Reviewing a minibinder for a carboxymuconolactone decarboxylase family protein

This site posed a problem of mixed chemistry: a largely helical surface where aromatic rings and methionine lay among arginines, glutamates and exposed backbone groups. A binder had to cover the greasy parts while accommodating their polar neighbours. The target was a carboxymuconolactone decarboxylase family protein from Microbacteriaceae, and the binder was a 64-residue miniprotein.

Target sequence: MDTSAKSETNRQADQLLVGVPDGDGLTDLQIAYLQFGLNASATVLDTAAARRWAERTLALGASPEQLHEIVTLMSSIGVHAFFESTRLAAALTEPAGGRGAFDPDRQALWDRHIGERRYWTAMREEIPGFLEALLWMDPDAFVGFLDFAGLPFRAGRVETLTKEIISMAADASSAHRYLPGMRMHLRNAVSMGCGARAIRQALEIAAESSEHVGVA

Starting binder: SDEEIDDIEFLYDYMEEHGNLSPSSRERLRVLAEENLDAAESSDDDDDDELIEFLRRVREALNR

Predicted starting complex, target first:
């Protein structure tokens, strides 16, 4: 484990939490969801630990559908490679003089899915240029990504705030370390009324998550 | 406050994006919108007209 990486995560979180009241800590069910999600994610992929936390989650009253919603949420952790490499590909293939304004078909997709909606503010600030790059590189992938990323939220079986906290923690987890995503989800959680105590607790759990185990 | 207005816009857009918002988040949106609507309706500032209209739309959306 890299203590410099943990210190940087905590520094960024502390900066974003200035003025945020402590609030309540995580509930037992939220902790179980988070531990299940971290161990089930591609980052860790420890099936024995994931099984133990899934059993705990069910014992705490979660439905099978709620448990699977955490699986669906965590399936997107690999998208951070997609974010970074899409921006790289777009930059390396940019025509001389830049790309200019979207053509009418791309502009219609942008207006329909992104527009000026405040929902996208944190993502566009923390992961600048990704949505534009994806739309330039592949409009079908743009639509597909937005549909896929929305799946765990449209069902609404697990509390919206809990899913933002889990995503924040998974992004910050020691073996994954995608701090732009951590910042985005932290900002969303605060906007939803999350207090600093729960956020710090989730980040401590993420810092203690194991290295990648994998499946034999 | 301006920060609360930003949160209201975020929560409303979140609800529109996904077609739902969990009960605790809906309640937060409702409380923030009502408090800020009350404050804006008590104000003499004409710049608040667009804000008041937005906040009334939020209230209506939550009552459906």
């Amino acid at each position: 484990m890299d203590t410099s990486a943990k210190s940087e995560t905590n520094r960024q979180a502390d900066q974003l939490l200035v003025g945020v009241p402590d609030g309540d800590g995580l509930t037992d069910l939220q902790i179980a969801y988070l531990q299940f999600g971290l161990n089930a994610s591609a980052t860790v992929l420890d099936t024995a630990a994931a099984r133990r936390w899934a059993e705990r989650t069910l014992a705490l009253g979660a439905s099978p559908e709620q448990l699977h919603e955490i699986v669906t949420l965590m399936s997107s952790i690999g998208v951070h490679a997609f974010f970074e490499s899409t921006r790289l590909a777009a930059a390396l293939t940019e025509p001389a003089g830049g790309r200019g304004a979207f053509d009418p078909d791309r502009q219609a997709l942008w207006d329909r899915h992104i527009g000026e909606r405040r929902y996208w503010t944190a993502m566009r600030e923390e992961i600048p240029g990704f949505l534009e790059a994806l739309l330039w590189m592949d409009p079908d992938a743009f639509v597909g990504f937005l549909d896929f990323a929305g799946l765990p939220f449209r069902a609404g079986r697990v509390e919206t705030l809990t899913k933002e906290i889990i995503s924040m923690a998974a992004d910050a987890s020691s073996a994954h370390r995608y701090l732009p995503g951590m910042r985005m989800h932290l900002r969303n959680a605060v906007s939803m009324g999350c207090g600093a105590r729960a956020i710090r607790q989730a980040l401590e759990i993420a810092a203690e998550s194991s290295e990648h185990v994998g499946v034999a | 406050s301006d920060e609360e207005i930003d949160d209201i816009e975020f929560l409303y857009d979140y609800m529109e994006e996904h077609g739902n918002l969990s009960p605790s988040s809906r309640e937060r949106l409702r409380v923030l919108a009502e408090e800020n609507l009350d404050a804006a309706e008590s104000s003499d500032d004409d710049d608040d007209d667009e804000l008041i209209e937005f906040l009334r739309r939020v209230r209506e959306a939550l009552n459906r």

All structures here were computed, so every effect on binding is a prediction and none is a measurement.

The starting design, which served as the first lead, met the target through its first helix, the following loop and the beginning of its second helix. Each mutant was built on the current lead and compared with it.

E17M, in the first helix, was predicted to strengthen binding. The glutamate had rested only against target Y119, whereas methionine also reached R117 and W120. Binder D13 gained a hydrogen bond to the Y119 backbone, although binder Y14 lost its packing against E164. A flexible, nonpolar side chain probably suited this aromatic patch better than a carboxylate. This mutant became the current lead.

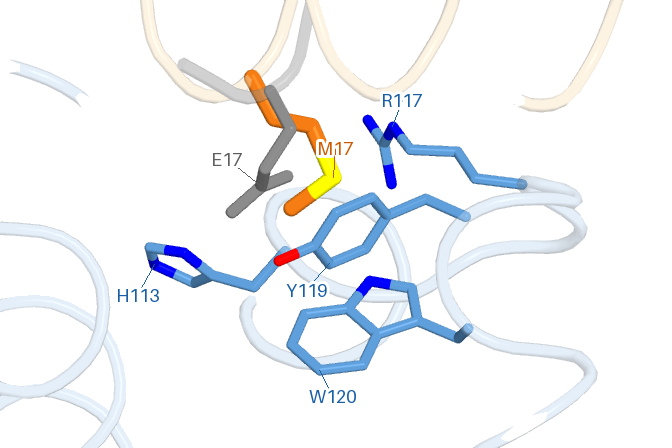
E17M near target H113, R117, Y119 and W120, with the old side chain in gray, the new one in orange and target residues in blue. Only one of the repeated predictions is pictured each time, with dashes for its possible hydrogen bonds; a bond that most other predictions lack is treated as absent in the text.

Y14H left predicted binding essentially unchanged. The tyrosine, in the first helix, had lain against target Y119, F153, T160 and M192 and hydrogen-bonded to E164. Histidine kept Y119, F153 and T160 but gave up the rest, while hydrogen bonds shifted around binder N20 and S24. The bond to E164 therefore seemed dispensable. With no gain, the lead kept its tyrosine.

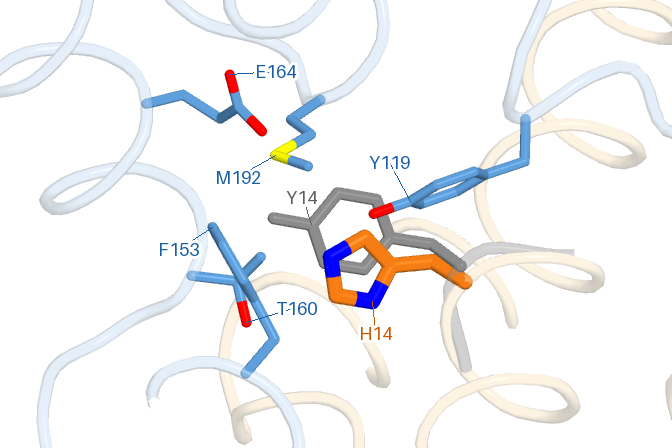
Y14H beside target Y119, F153, T160, E164 and M192.

D6S+R28K ranked worse. In the first helix, serine replaced a salt bridge and packing against target R118 with a hydrogen bond. In the second, lysine bonded to the backbone of V190 and S191 but lacked the arginine's packing on M192 and G193. Binder S25 picked up contacts with M192, while binder S22 loosened its hold on E159 and T160. Either change could have caused the decline, and neither was kept.

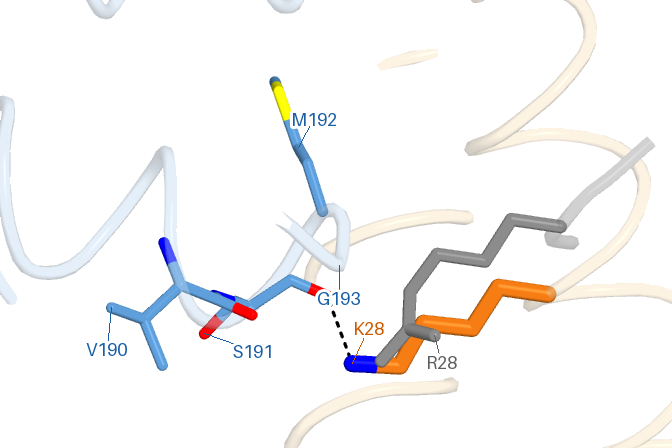
R28K with target V190, S191, M192 and G193.

With D13E, predicted affinity decreased. Both acids, at this first-helix position, touched target R117 and hydrogen-bonded to the backbone of R118 and Y119, but glutamate packed against R118 in place of Y119. Since the charge was the same, the extra methylene probably made for a poorer fit along this stretch of backbone.

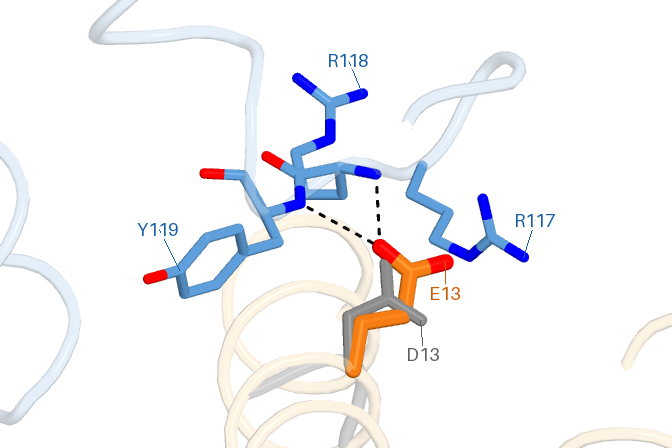
D13E alongside target R117, R118 and Y119.

F10A was predicted to weaken binding greatly. From the first helix, the phenylalanine had bridged target R118 and Y119 on one hand and N188, S191 and M192 on the other. With alanine, the binder could no longer be placed reliably on the target. The ring appeared to be an anchor, filling a space that a methyl group could not.

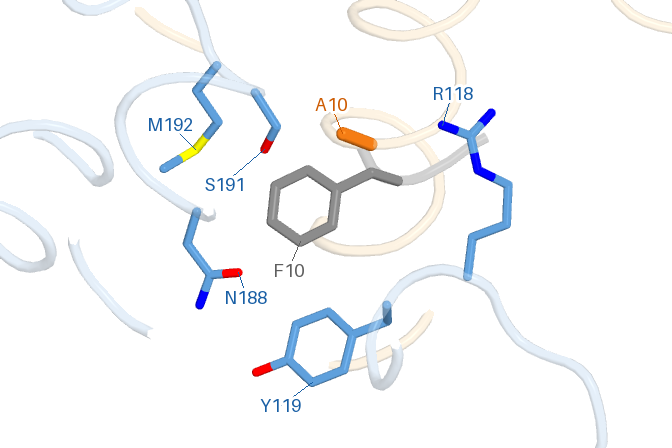
F10A among target R118, Y119, N188, S191 and M192.

L21Q+R28K ranked far worse. Binder position 21, in the loop, only grazed target T160 as either leucine or glutamine, and this time lysine retained the arginine's contacts with S191, M192 and G193. Elsewhere, binder H18 lost its packing on R154, and S22 lost its hydrogen bond to E159 and packing on T160. These contacts hardly explained so large a drop. Leucine may have supported the loop's shape, but its change was never tested alone.

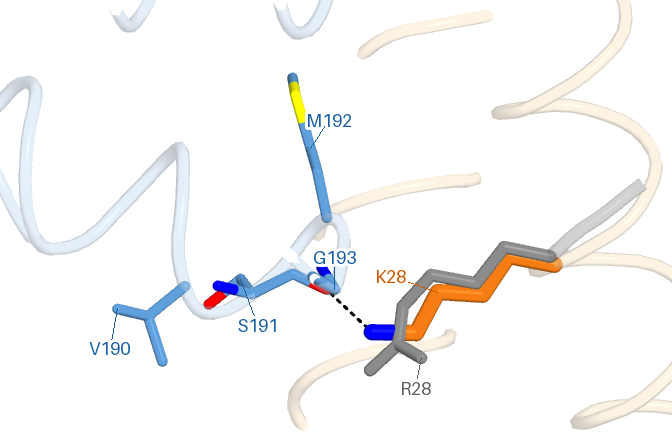
R28K next to target V190, S191, M192 and G193.

Predicted binding was sharply reduced by F10P+Y14F. No dependable bound arrangement emerged, so the new residues' contacts could not be read. Proline removed the ring that had spanned target Y119 and M192 and may also have distorted the first helix, while phenylalanine removed the hydroxyl that had bonded to E164. The earlier single changes pointed to position 10 as the likelier cause, though this pair could not establish that.

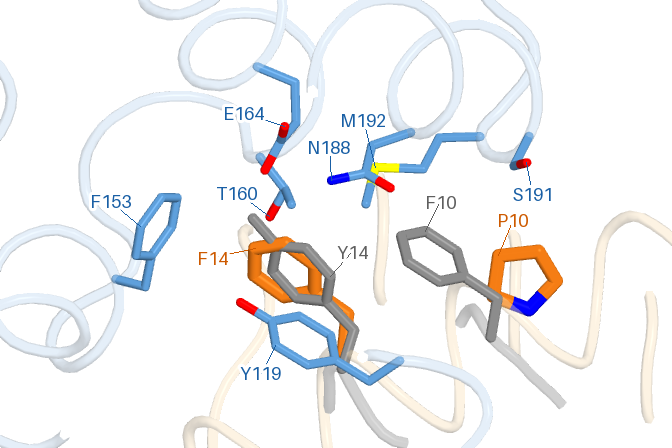
F10P+Y14F with target Y119, F153, T160, E164, N188, S191 and M192.

E9Q+D13W, both in the first helix, lowered predicted affinity. Glutamine still touched target R118 but exchanged a salt bridge for a hydrogen bond. Tryptophan packed against R117 and Y119 without the aspartate's bonds to the target backbone, and binder D6 and F10 lost their packing on R118. Added bulk apparently did not make up for the lost polar contacts, although the two changes could not be judged separately.

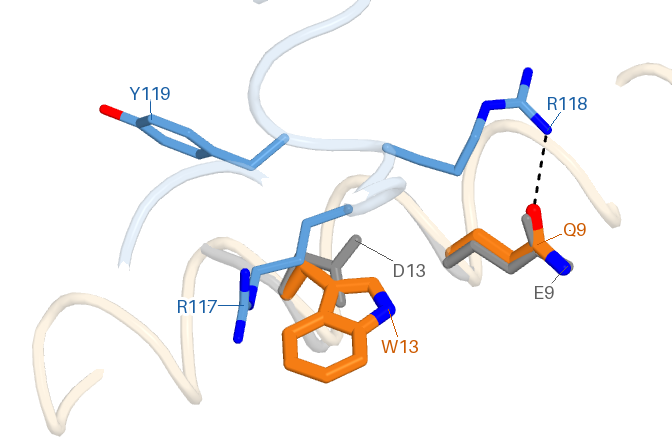
E9Q+D13W near target R117, R118 and Y119.

L11E was predicted to weaken binding. Leucine and glutamate both lay against target M192 from the first helix, but the mutant lost binder D7's hydrogen bond to S191 and S22's packing on T160. A charged group was probably a poor partner for the nonpolar methionine, even though the contact survived.

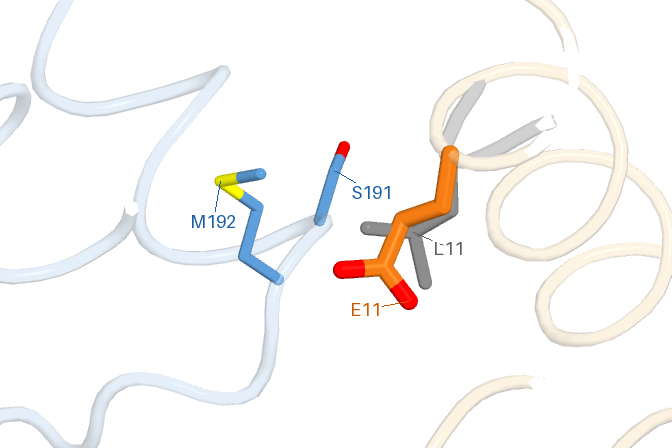
L11E beside target S191 and M192.

For D6S+M17A, predicted affinity fell steeply. Serine lost the salt bridge and only brushed target R118, while alanine made no lasting contact where methionine had covered R117, Y119 and W120. Binder H18 also slipped away from R154. The result was consistent with a need for reach at position 17, but the lost charge at position 6 may have shared the blame.

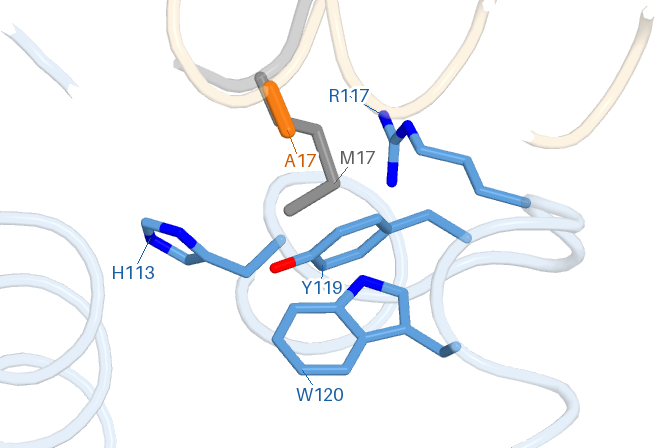
M17A facing target H113, R117, Y119 and W120.

R28N reduced predicted binding. The arginine had hydrogen-bonded to the backbone of target S191 and lain across M192 and G193. Asparagine offered only a bond to the M192 backbone, suggesting that this position benefited from covering the surface as well as bonding to it.

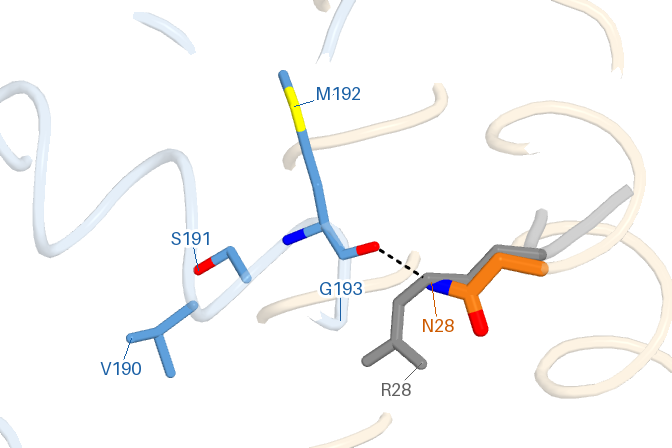
R28N near target V190, S191, M192 and G193.

Y14I ranked about level with the current lead and was not adopted. Isoleucine kept the packing against target Y119 and M192 but gave up F153, T160 and the bond to E164, and binder S22 lost some contact with T160. Taken with Y14H, this suggested a tolerant position, where Y119 was the only partner common to all the side chains.

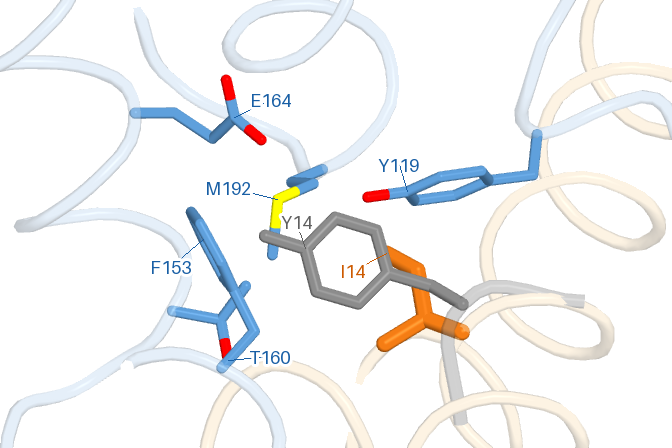
Y14I among target Y119, F153, T160, E164 and M192.

H18E ranked worse. Near the end of the first helix, glutamate reproduced the histidine's hydrogen bond to target Y119 and its packing on Y119, F153 and R154. The losses lay nearby: binder N20 no longer bonded to the backbone of F153 and R154, nor D13 to that of Y119. An acid might have seemed a natural partner for R154, but the ring perhaps held the neighbouring residues in better register.

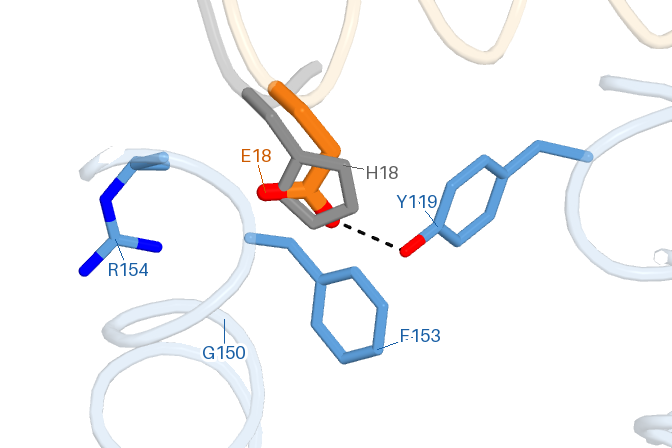
H18E with target Y119, G150, F153 and R154.

Predicted binding improved with S25T+R28H, both in the second helix. The serine had only skimmed target T160, L161 and M192, whereas threonine, with its extra methyl group, settled against M192. Histidine preserved the arginine's packing and its bond to the S191 backbone, and added a bond to the G193 backbone. Both plausibly tightened the fit around M192, so neither could take sole credit. The pair was carried into the current lead.

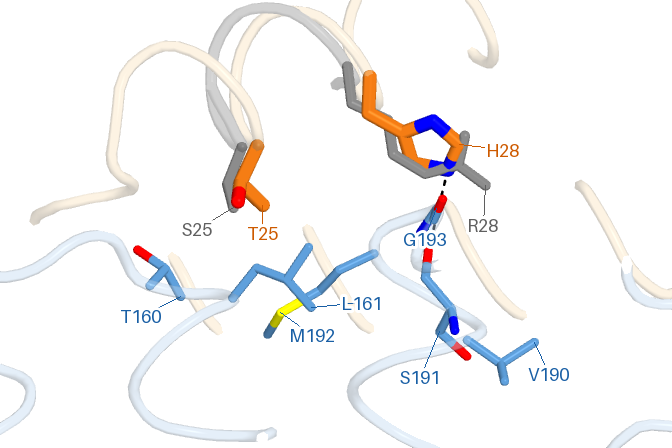
S25T+R28H near target T160, L161, V190, S191, M192 and G193.

F10T caused a large decrease in predicted affinity. Threonine only grazed target R118 and Y119 and lost the phenylalanine's contacts with N188, S191 and M192. Like alanine, it was probably too small to span the site.

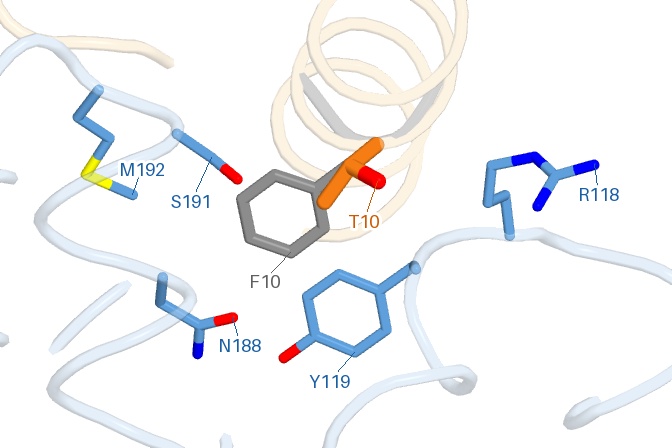
F10T among target R118, Y119, N188, S191 and M192.

The best design overall carried E17M+S25T+R28H. It ranked far better than the start, and its interface was modelled with confidence.

Final binder: SDEEIDDIEFLYDYMEMHGNLSPSTREHLRVLAEENLDAAESSDDDDDDELIEFLRRVREALNR

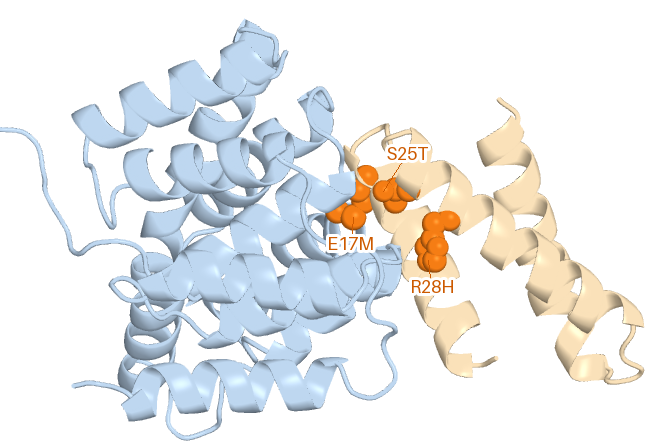
The final complex, with the target in pale blue, the binder in pale orange and side chains that differ from the start as orange spheres.

The predictions favored an interface built around target Y119 and M192. On the binder, that meant phenylalanine at 10 to bridge them, nonpolar leucine at 11 against M192, and methionine at 17 reaching toward W120. They also favored the short aspartate at 13 for the target backbone, histidine at 18, and threonine at 25 together with histidine at 28. Position 14 accepted tyrosine, histidine or isoleucine. The acids at 6 and 9, which paired with R118, and the leucine at 21 seemed worth keeping, though they were only changed in combination. The changes to avoid were small residues or proline at 10, glutamate at 11, 13 or 18, and asparagine at 28, with lysine at 28 and alanine at 17 also suspect.